# Side-chain replacements in a minibinder against an EthD family reductase

A tryptophan, the only one in the target chain, sits in a helical surface of this EthD family reductase among glutamates and small nonpolar residues. A 73-residue minibinder is modelled with its strands against that surface. All structures and effects on binding are computed, not measured.

Target sequence: MIKLTFVFRRPKHIADFEEHWANEFVPLVEQLPGLCRVSVAVVIGEPSGPSNFYKLHELYFSDRAALDAALASAQGVQAEQLLKTFAADITTLLFSEHFEEDVRAGTTV

Starting binder: MSRLYLLLRRTDDEEENERRKERVLELFEENGFDARYVVVRDEDGDAFYYFQAYSRNEEAEDAREEILEFVRQ

Co-folded model of the target and the binder:
């Protein structure tokens, strides 16, 4: 699978960030064509203490063509425009090839 | 299948913080959501309960607005 990861650094004002992210950005990106899976992780810290990272928001697609089509879609263009209004200075976008396997996945219980 | 993400600002009144947090968890439960929370801090040091809530196949659209209003009070 191919995924698009939004790495959000800690916002100056979390309430303002969440107003746009939770109420506008999330509903919009969940309308992306070809979207297979979403994951959201709220950063709770680092071994040394507090982190400068706040949230990992990851969108999963079956392949690179599906990701490219989603980004080129009307919803994808609108999502990018919206993101720039509230998070441009704190966001890193990453494309990655995703593999996963459960270590205890269901062989014998 | 709807998901809700809500912030509830914390103050220096720890008893009130706990009471308001428990009330939000009750509202989610009463309206068919499974909810969890963590504490987050912004750059200025303000602390919040950050709730993540997931619907249990029942639509709770009417309750969503009530929960949002409580949190925004």
């Amino acid at each position: 699978m191919i995924k698009l990861t939004f790495v959000f650094r800690r916002p100056k004002h979390i309430a303002d960030f969440e107003e746009h992210w939770a109420n506008e950005f999330v509903p919009l990106v969940e309308q992306l064509p070809g979207l297979c899976r979403v994951s959201v992780a709220v950063v709770i810290g680092e071994p040394s203490g507090p982190s400068n990272f706040y949230k990992l928001h990851e969108l999963y697609f079956s392949d690179r063509a599906a990701l490219d089509a989603a980004l080129a879609s009307a919803q994808g263009v609108q999502a990018e425009q919206l993101l720039k209004t509230f998070a441009a200075d704190i966001t890193t976008l990453l494309f990655s090839e995703h593999f996963e396997e459960d270590v205890r996945a269901g062989t014998t219980v | 299948m709807s998901r809700l993400y809500l912030l509830l600002r914390r103050t220096d009144d720890e008893e009130e913080n706990e009471r308001r947090k428990e009330r939000v968890l009750e509202l989610f439960e009463e309206n068919g959501f499974d909810a969890r929370y963590v504490v987050v801090r912004d750059e200025d040091g303000d602390a919040f309960y950050y709730f993540q809530a997931y619907s249990r196949n029942e639509e709770a659209e009417d309750a969503r607005e009530e929960i949002l209003e409580f949190v925004r009070q």

Each mutant is made from, and compared with, the running best, initially the starting binder. Residues belong to the binder unless labelled as the target's.

## Mutant 1: L7E, D42L, R72M

The takeaway for L7E, D42L and R72M is that predicted binding deteriorates sharply. Beforehand, L7 on strand 1 rests against target I14, A15 and E18, D42 on strand 2 meets target K12, H13 and I14, and R72 on helix 2 has no stable partner. The mutant cannot be placed reliably. A glutamate near target E18 may be repelled, but no replacement is isolated.

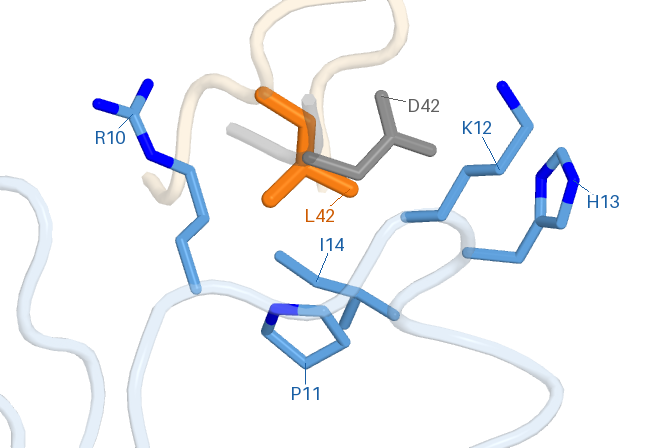
D42L is overlaid on the earlier pose near target K12, H13 and I14, with the old side chain gray, the new orange and target residues blue. Dashes in these pictures mark polar contacts in a single prediction; only those that persist from model to model count as bonds in the text.

## Mutant 2: L6A, V40R

Under L6A and V40R, predicted affinity moves steeply downward. V40 on strand 2 originally lies against target I14 and Y54, whereas L6 on strand 1 makes no consistent contact. No dependable complex emerges, so effects on the fold and on the interface cannot be separated.

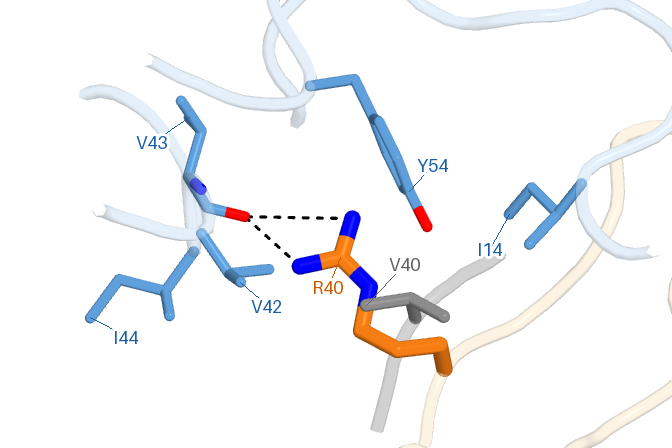
V40R is shown with target I14, V42 and Y54.

## Mutant 3: E43W, D44Y

The E43W, D44Y mutant is expected to bind more weakly than the running best. In the original loop, E43 makes a main-chain hydrogen bond with target P11 and leans on target K12, while D44 grazes target K12 and H13. The mutant's placement is uncertain; bulky aromatics may suit this polar edge less well than acids do.

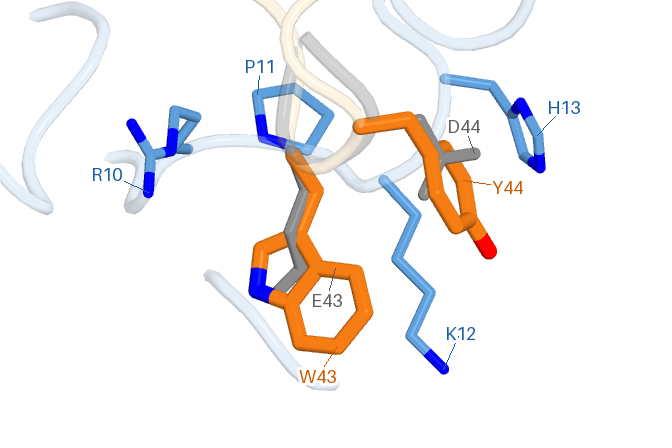
E43W and D44Y appear beside target P11, K12 and H13.

## Mutant 4: R3E, D42N, Y50I

With the running best as the baseline, R3E, D42N and Y50I greatly lower predicted affinity. R3 on strand 1 originally forms a salt bridge with target E30, D42 adjoins the target's K12 loop, and Y50 on strand 3 hydrogen-bonds to target E18 and K55. Altering all these polar groups leaves no credible binding mode and no identifiable single cause.

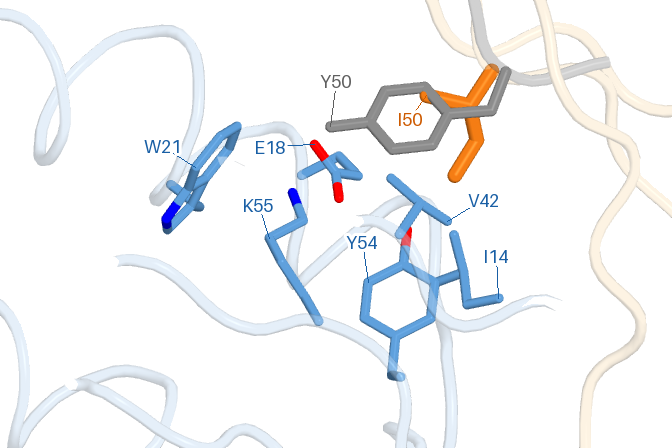
Y50I is overlaid on the earlier pose near target E18, V42 and K55.

## Mutant 5: L7V, D44E, Y50S

For L7V, D44E and Y50S, the takeaway is that predicted binding improves. V7 keeps target I14 and E18 but releases target A15. E44 settles against target K12 and H13, bonding backbone to backbone with the former. S50 gives up the tyrosine's hydrogen bonds and only brushes target V42.

Elsewhere, D42 gains a hydrogen bond to the target I14 backbone, R64 bonds to target N23, and E43 rests on target P11. Smaller strand residues may let the binder seat more closely. This mutant becomes the running best.

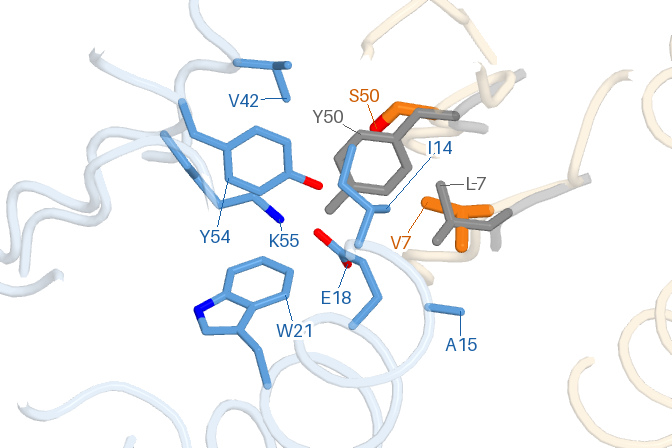
Y50S and L7V are shown with target I14, E18, V42 and K55.

## Mutant 6: N17S, E44D, F48Y

Under N17S, E44D and F48Y, predicted affinity hardly moves. Position 17 on helix 1 stays outside the interface. D44 trades the glutamate's contacts for a hydrogen bond to target H13, and Y48 on strand 3 covers target I14 and A15 as phenylalanine does. Conserving the acid and the ring seems sufficient, and the running best is retained.

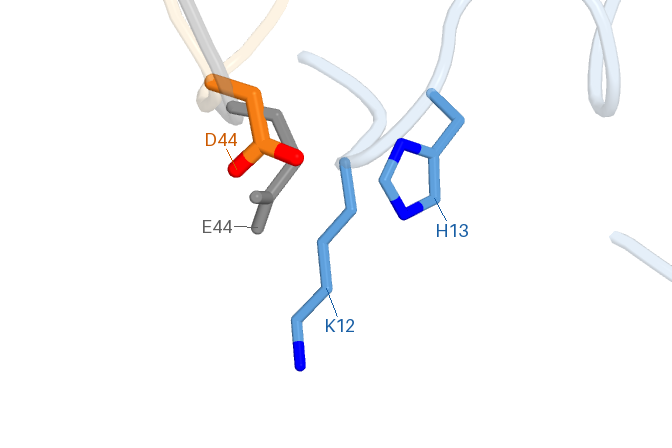
E44D appears beside target K12 and H13.

## Mutant 7: D42Q, F48M

The D42Q, F48M mutant is predicted to bind far more weakly than the running best. It finds no reliable position. The longer, neutral glutamine may miss the hydrogen bond that D42 accepts from the target I14 backbone, and flexible methionine may cover target I14 and A15 less well than a ring.

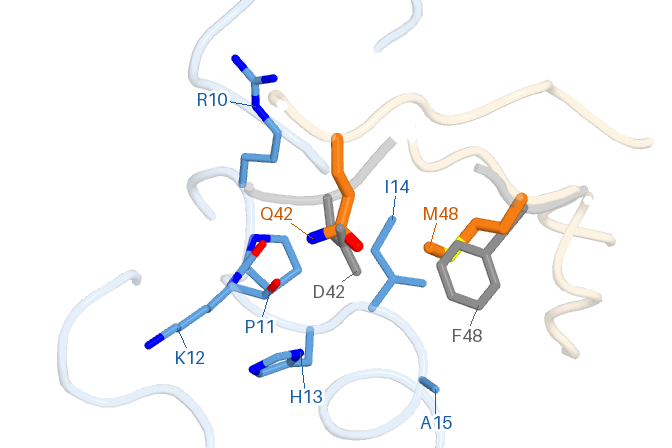
D42Q and F48M are overlaid on the earlier pose near target H13, I14 and A15.

## Mutant 8: F33L, V40R

Relative to the running best, F33L and V40R raise predicted affinity. Loop position 33 has no lasting contact in either form. Where V40 offers nonpolar contact to target I14 and Y54, the long, cationic R40 forms a salt bridge with target E18 and a hydrogen bond to target Y54. The binder shifts: Y5 picks up target A22, V7 leaves target I14 for target E19 and A22, R3 loses its bridge to target E30, and V38 leaves target V42.

Both replacements are carried forward. V40R also occurs in mutant 2, so context matters: L6A may be at fault there, or Y50S may since have freed target E18.

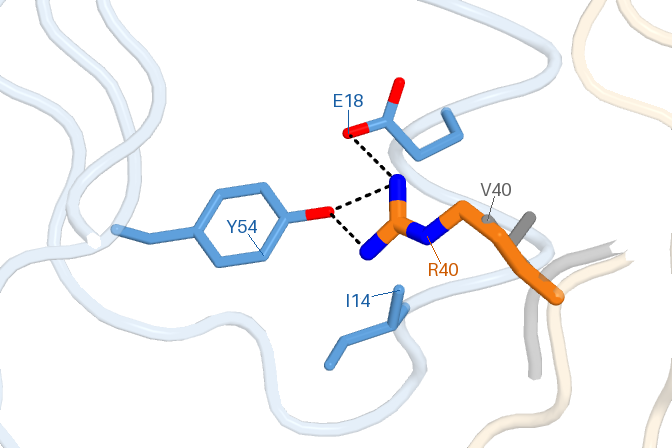
V40R is shown near target I14, E18 and Y54, with the old binder overlaid on the new pose.

## Mutant 9: R40V, E44D, F70L

The takeaway for R40V, E44D and F70L is a large deterioration in predicted binding. V40 returns to target I14 and Y54, the salt bridge to target E18 disappears, and the contact shifts of mutant 8 reverse. D44 retains the hydrogen bond to target H13, and position 70 on helix 2 remains uninvolved. The reversal suggests that R40 sets the binder's position.

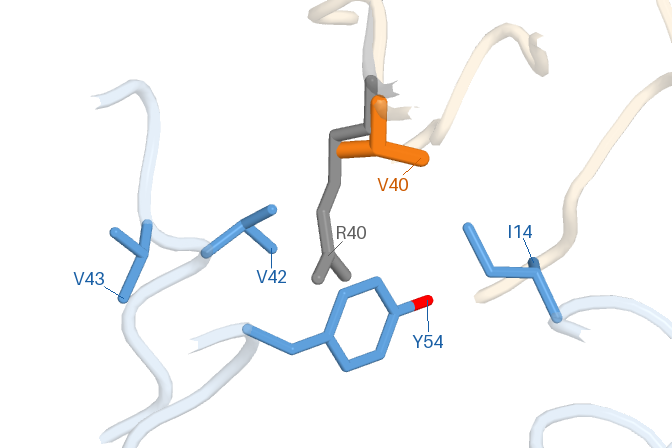
R40V is shown near target I14, V42 and Y54, with the old binder overlaid on the new pose.

## Mutant 10: L68I, F70Y

Under L68I and F70Y, modelled affinity stays about level. On helix 2, isoleucine meets target N23 as the similarly sized leucine does, and Y70 finds no regular partner. E44 loses its hydrogen bond to target H13, apparently at little cost. Neither replacement is kept.

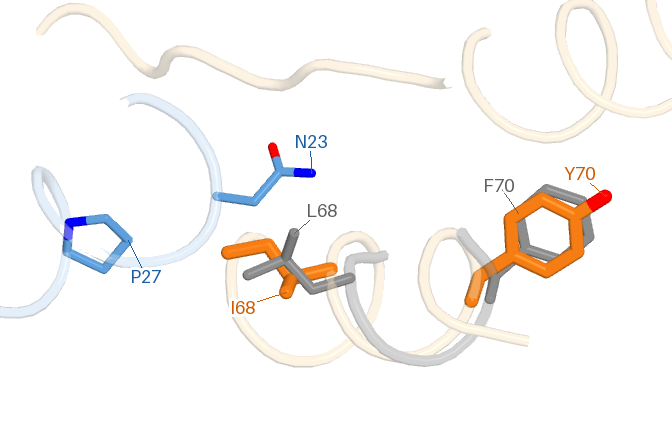
L68I and F70Y are drawn with target N23 and P27.

## Mutant 11: R3E, R64Y, L68F

The R3E, R64Y, L68F mutant is expected to show weaker binding than the running best. Position 3 still skims target E30, Y64 on helix 2 keeps the arginine's contact with target P27, and F68 reaches that proline as well as target N23. Contacts alone do not explain the decline, though a more negative binder may be less welcome near target E30.

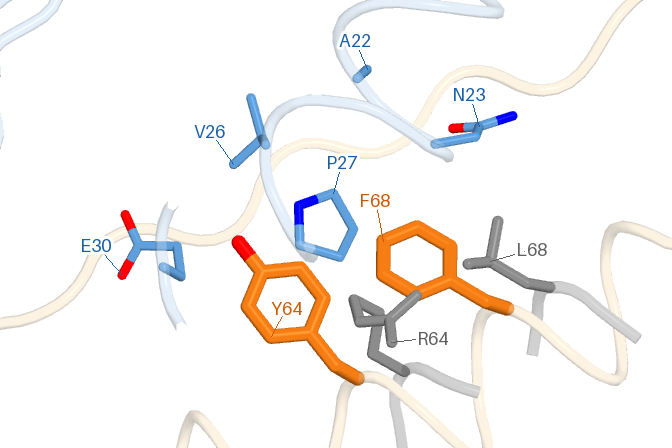
R64Y and L68F appear with target N23, P27 and E30.

## Mutant 12: Y5F, V7I

Against the running best, Y5F and V7I lower predicted affinity drastically. Before replacement, Y5 on strand 1 occupies a nonpolar patch of target W21, A22, V26 and V40, while V7 fits against target E18, E19 and A22 and hydrogen-bonds through its backbone to target N23. The mutant has no convincing placement, suggesting that the missing hydroxyl, the added carbon or both disturb a close fit.

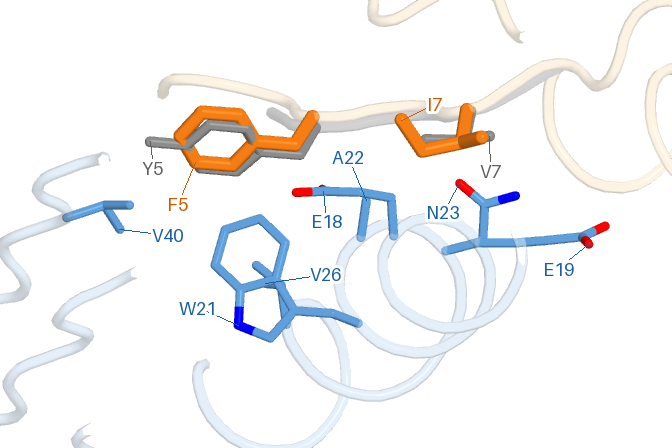
V7I and Y5F are shown with target E18, W21, A22 and N23.

## Mutant 13: Y5M, V7N

For Y5M and V7N, the takeaway is that modelled binding deteriorates severely. The same strand 1 contacts are at stake, and the complex is again unresolved. Methionine removes the ring beside target W21, and asparagine replaces a strand-favoring nonpolar residue with a polar one; either could be responsible.

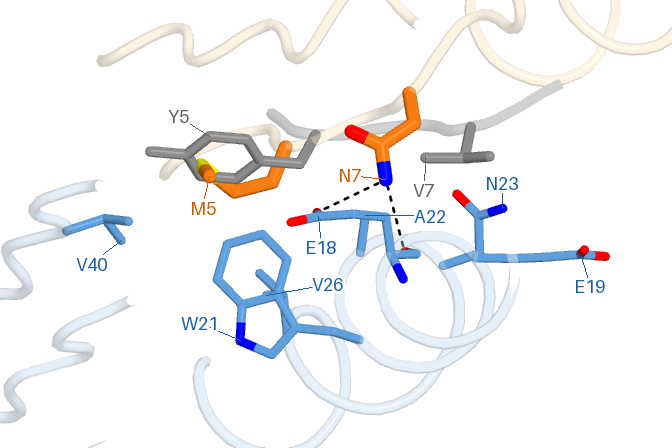
V7N and Y5M are shown with target E19, W21, A22 and V26.

## Mutant 14: R9G, E44D, R64K

Under R9G, E44D and R64K, predicted affinity falls a long way. In the running best, R9 on strand 1 lies over target A15 and forms salt bridges with target D16 and E19, E44 engages target H13, and R64 meets target P27. The new contacts cannot be assigned. Because E44D appears tolerated in mutant 6 and R64K conserves charge, R9G is the likeliest cause.

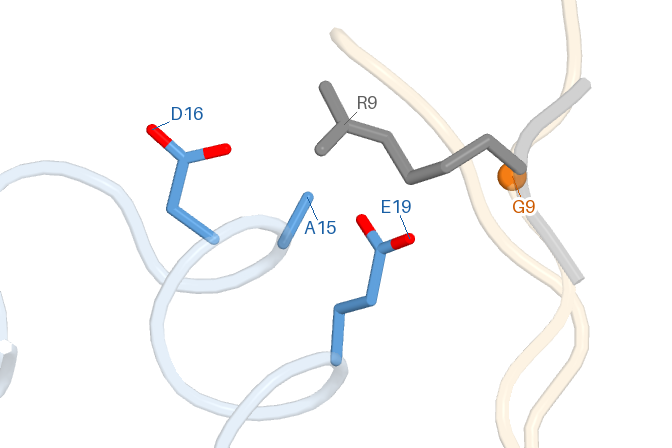
R9G appears beside target A15, D16 and E19.

## Mutant 15: R40L, E44S

The R40L, E44S mutant is predicted to bind much more weakly than the running best. Its orientation is uncertain, but leucine cannot reproduce the arginine's polar bonds to target E18 and Y54, which plausibly explains the loss. The short S44 may also fail to reach target H13.

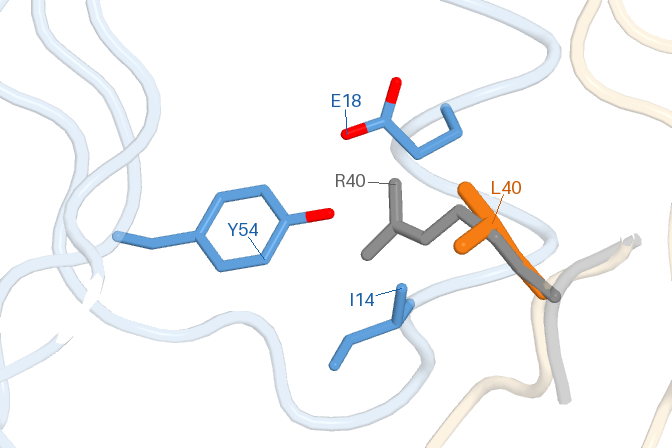
R40L is overlaid on the earlier pose near target I14, E18 and Y54.

## Mutant 16: L6M, R64L

With the running best as the baseline, L6M and R64L strongly reduce predicted affinity. Position 6 still only grazes target A22 and N23, and position 64 still rests on target P27, so the contacts offer no explanation. Losing positive charge near target E30 is one possibility.

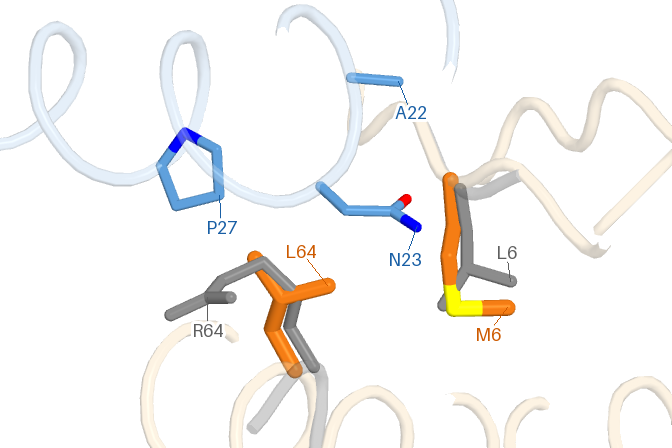
R64L and L6M are drawn with target A22, N23 and P27.

## Mutant 17: R9T, V71E

The takeaway for R9T and V71E is much poorer predicted binding. No trustworthy arrangement is found. Threonine lacks the reach and charge with which R9 pairs with target D16 and E19, echoing mutant 14. V71E may contribute by adding an acid where helix 2 brushes target N23.

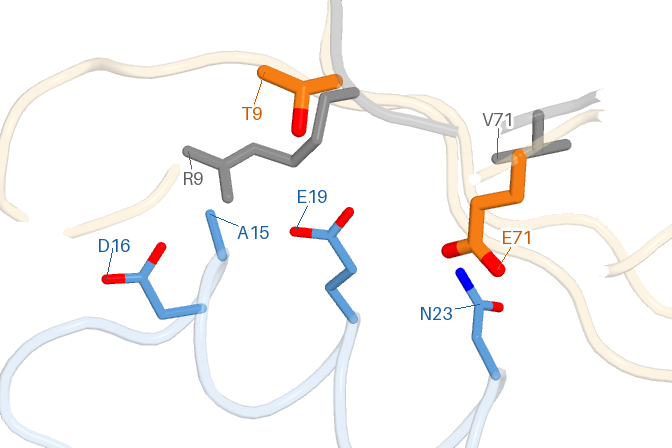
R9T and V71E are overlaid on the earlier pose near target D16, E19 and N23.

## Mutant 18: L6V, N17S

Under L6V and N17S, predicted affinity moves upward. V6, like leucine, has only glancing contact with target A22 and N23, and S17 stays off the interface. D42 regains a hydrogen bond to the target I14 backbone, while E44 loses its bond to target H13. Since N17S accompanies no gain in mutant 6, valine's preference for strands is a plausible, unproven cause. Both replacements enter the running best.

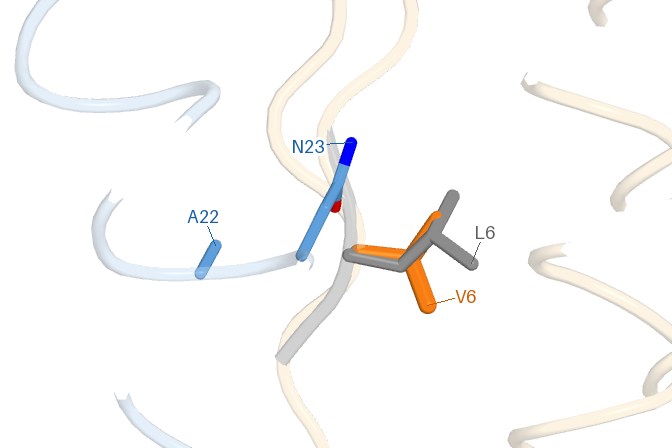
L6V appears beside target A22 and N23.

## Mutant 19: R40M, A53G, L68I

The R40M, A53G, L68I mutant is expected to show far weaker binding than the running best. M40 loses the bonds to target E18 and Y54 and finds no stable substitute. Position 53 on strand 3 remains outside the interface, and I68 touches target P27 as well as target N23. With L68I apparently tolerated in mutant 10, arginine loss is the leading explanation, although glycine could also loosen the sheet.

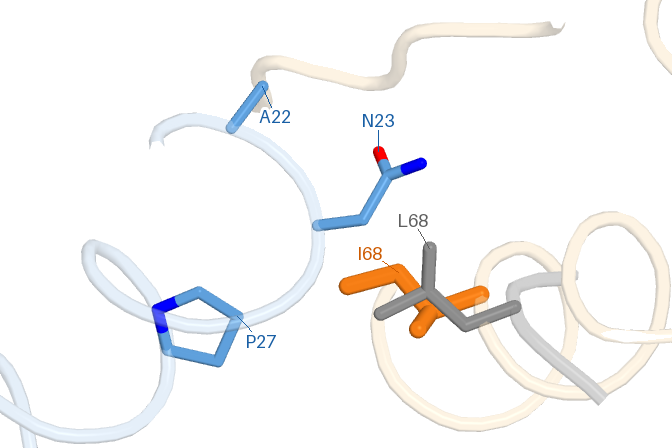
L68I is shown with target A22, N23 and P27.

## The resulting design

Mutant 18 is the overall best, carrying L6V, L7V, N17S, F33L, V40R, D44E and Y50S. Its interface is modelled with confidence, and its predicted binding is far better than that of the starting binder.

Final binder: MSRLYVVLRRTDDEEESERRKERVLELFEENGLDARYVVRRDEEGDAFYSFQAYSRNEEAEDAREEILEFVRQ

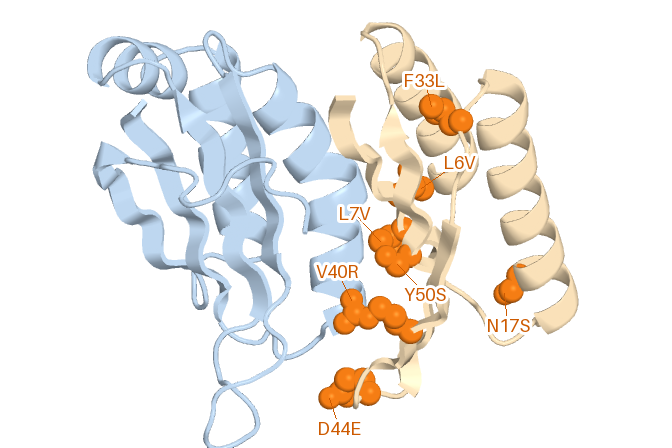
The final complex shows the target in pale blue, the binder in pale orange and side chains that differ from the start as orange spheres.

## What the target wants from a binder

The predictions favor arginines facing the target's acidic helix: R40 paired with target E18 and Y54, and R9 with target D16 and E19. Alongside them they favor tyrosine at position 5 against target W21 and A22, a compact valine at 7, and an aromatic ring at 48 over target I14 and A15. A short acid at 42 bonds to the backbone of those last two residues. On helix 2, the favored design has R64 bridging to target E30, an aliphatic residue at 68 against target N23, and R72 bonded to that asparagine's backbone. Valine at 6 and serine at 50 accompany gains, and either acid seems acceptable at 44.

Because every mutant combines replacements, these preferences are inferences. The predictions argue against removing the arginines at 9, 40 or 64, exchanging D42 for a neutral residue, placing bulky aromatics at 43 and 44, or altering the Y5 and V7 pair, even conservatively.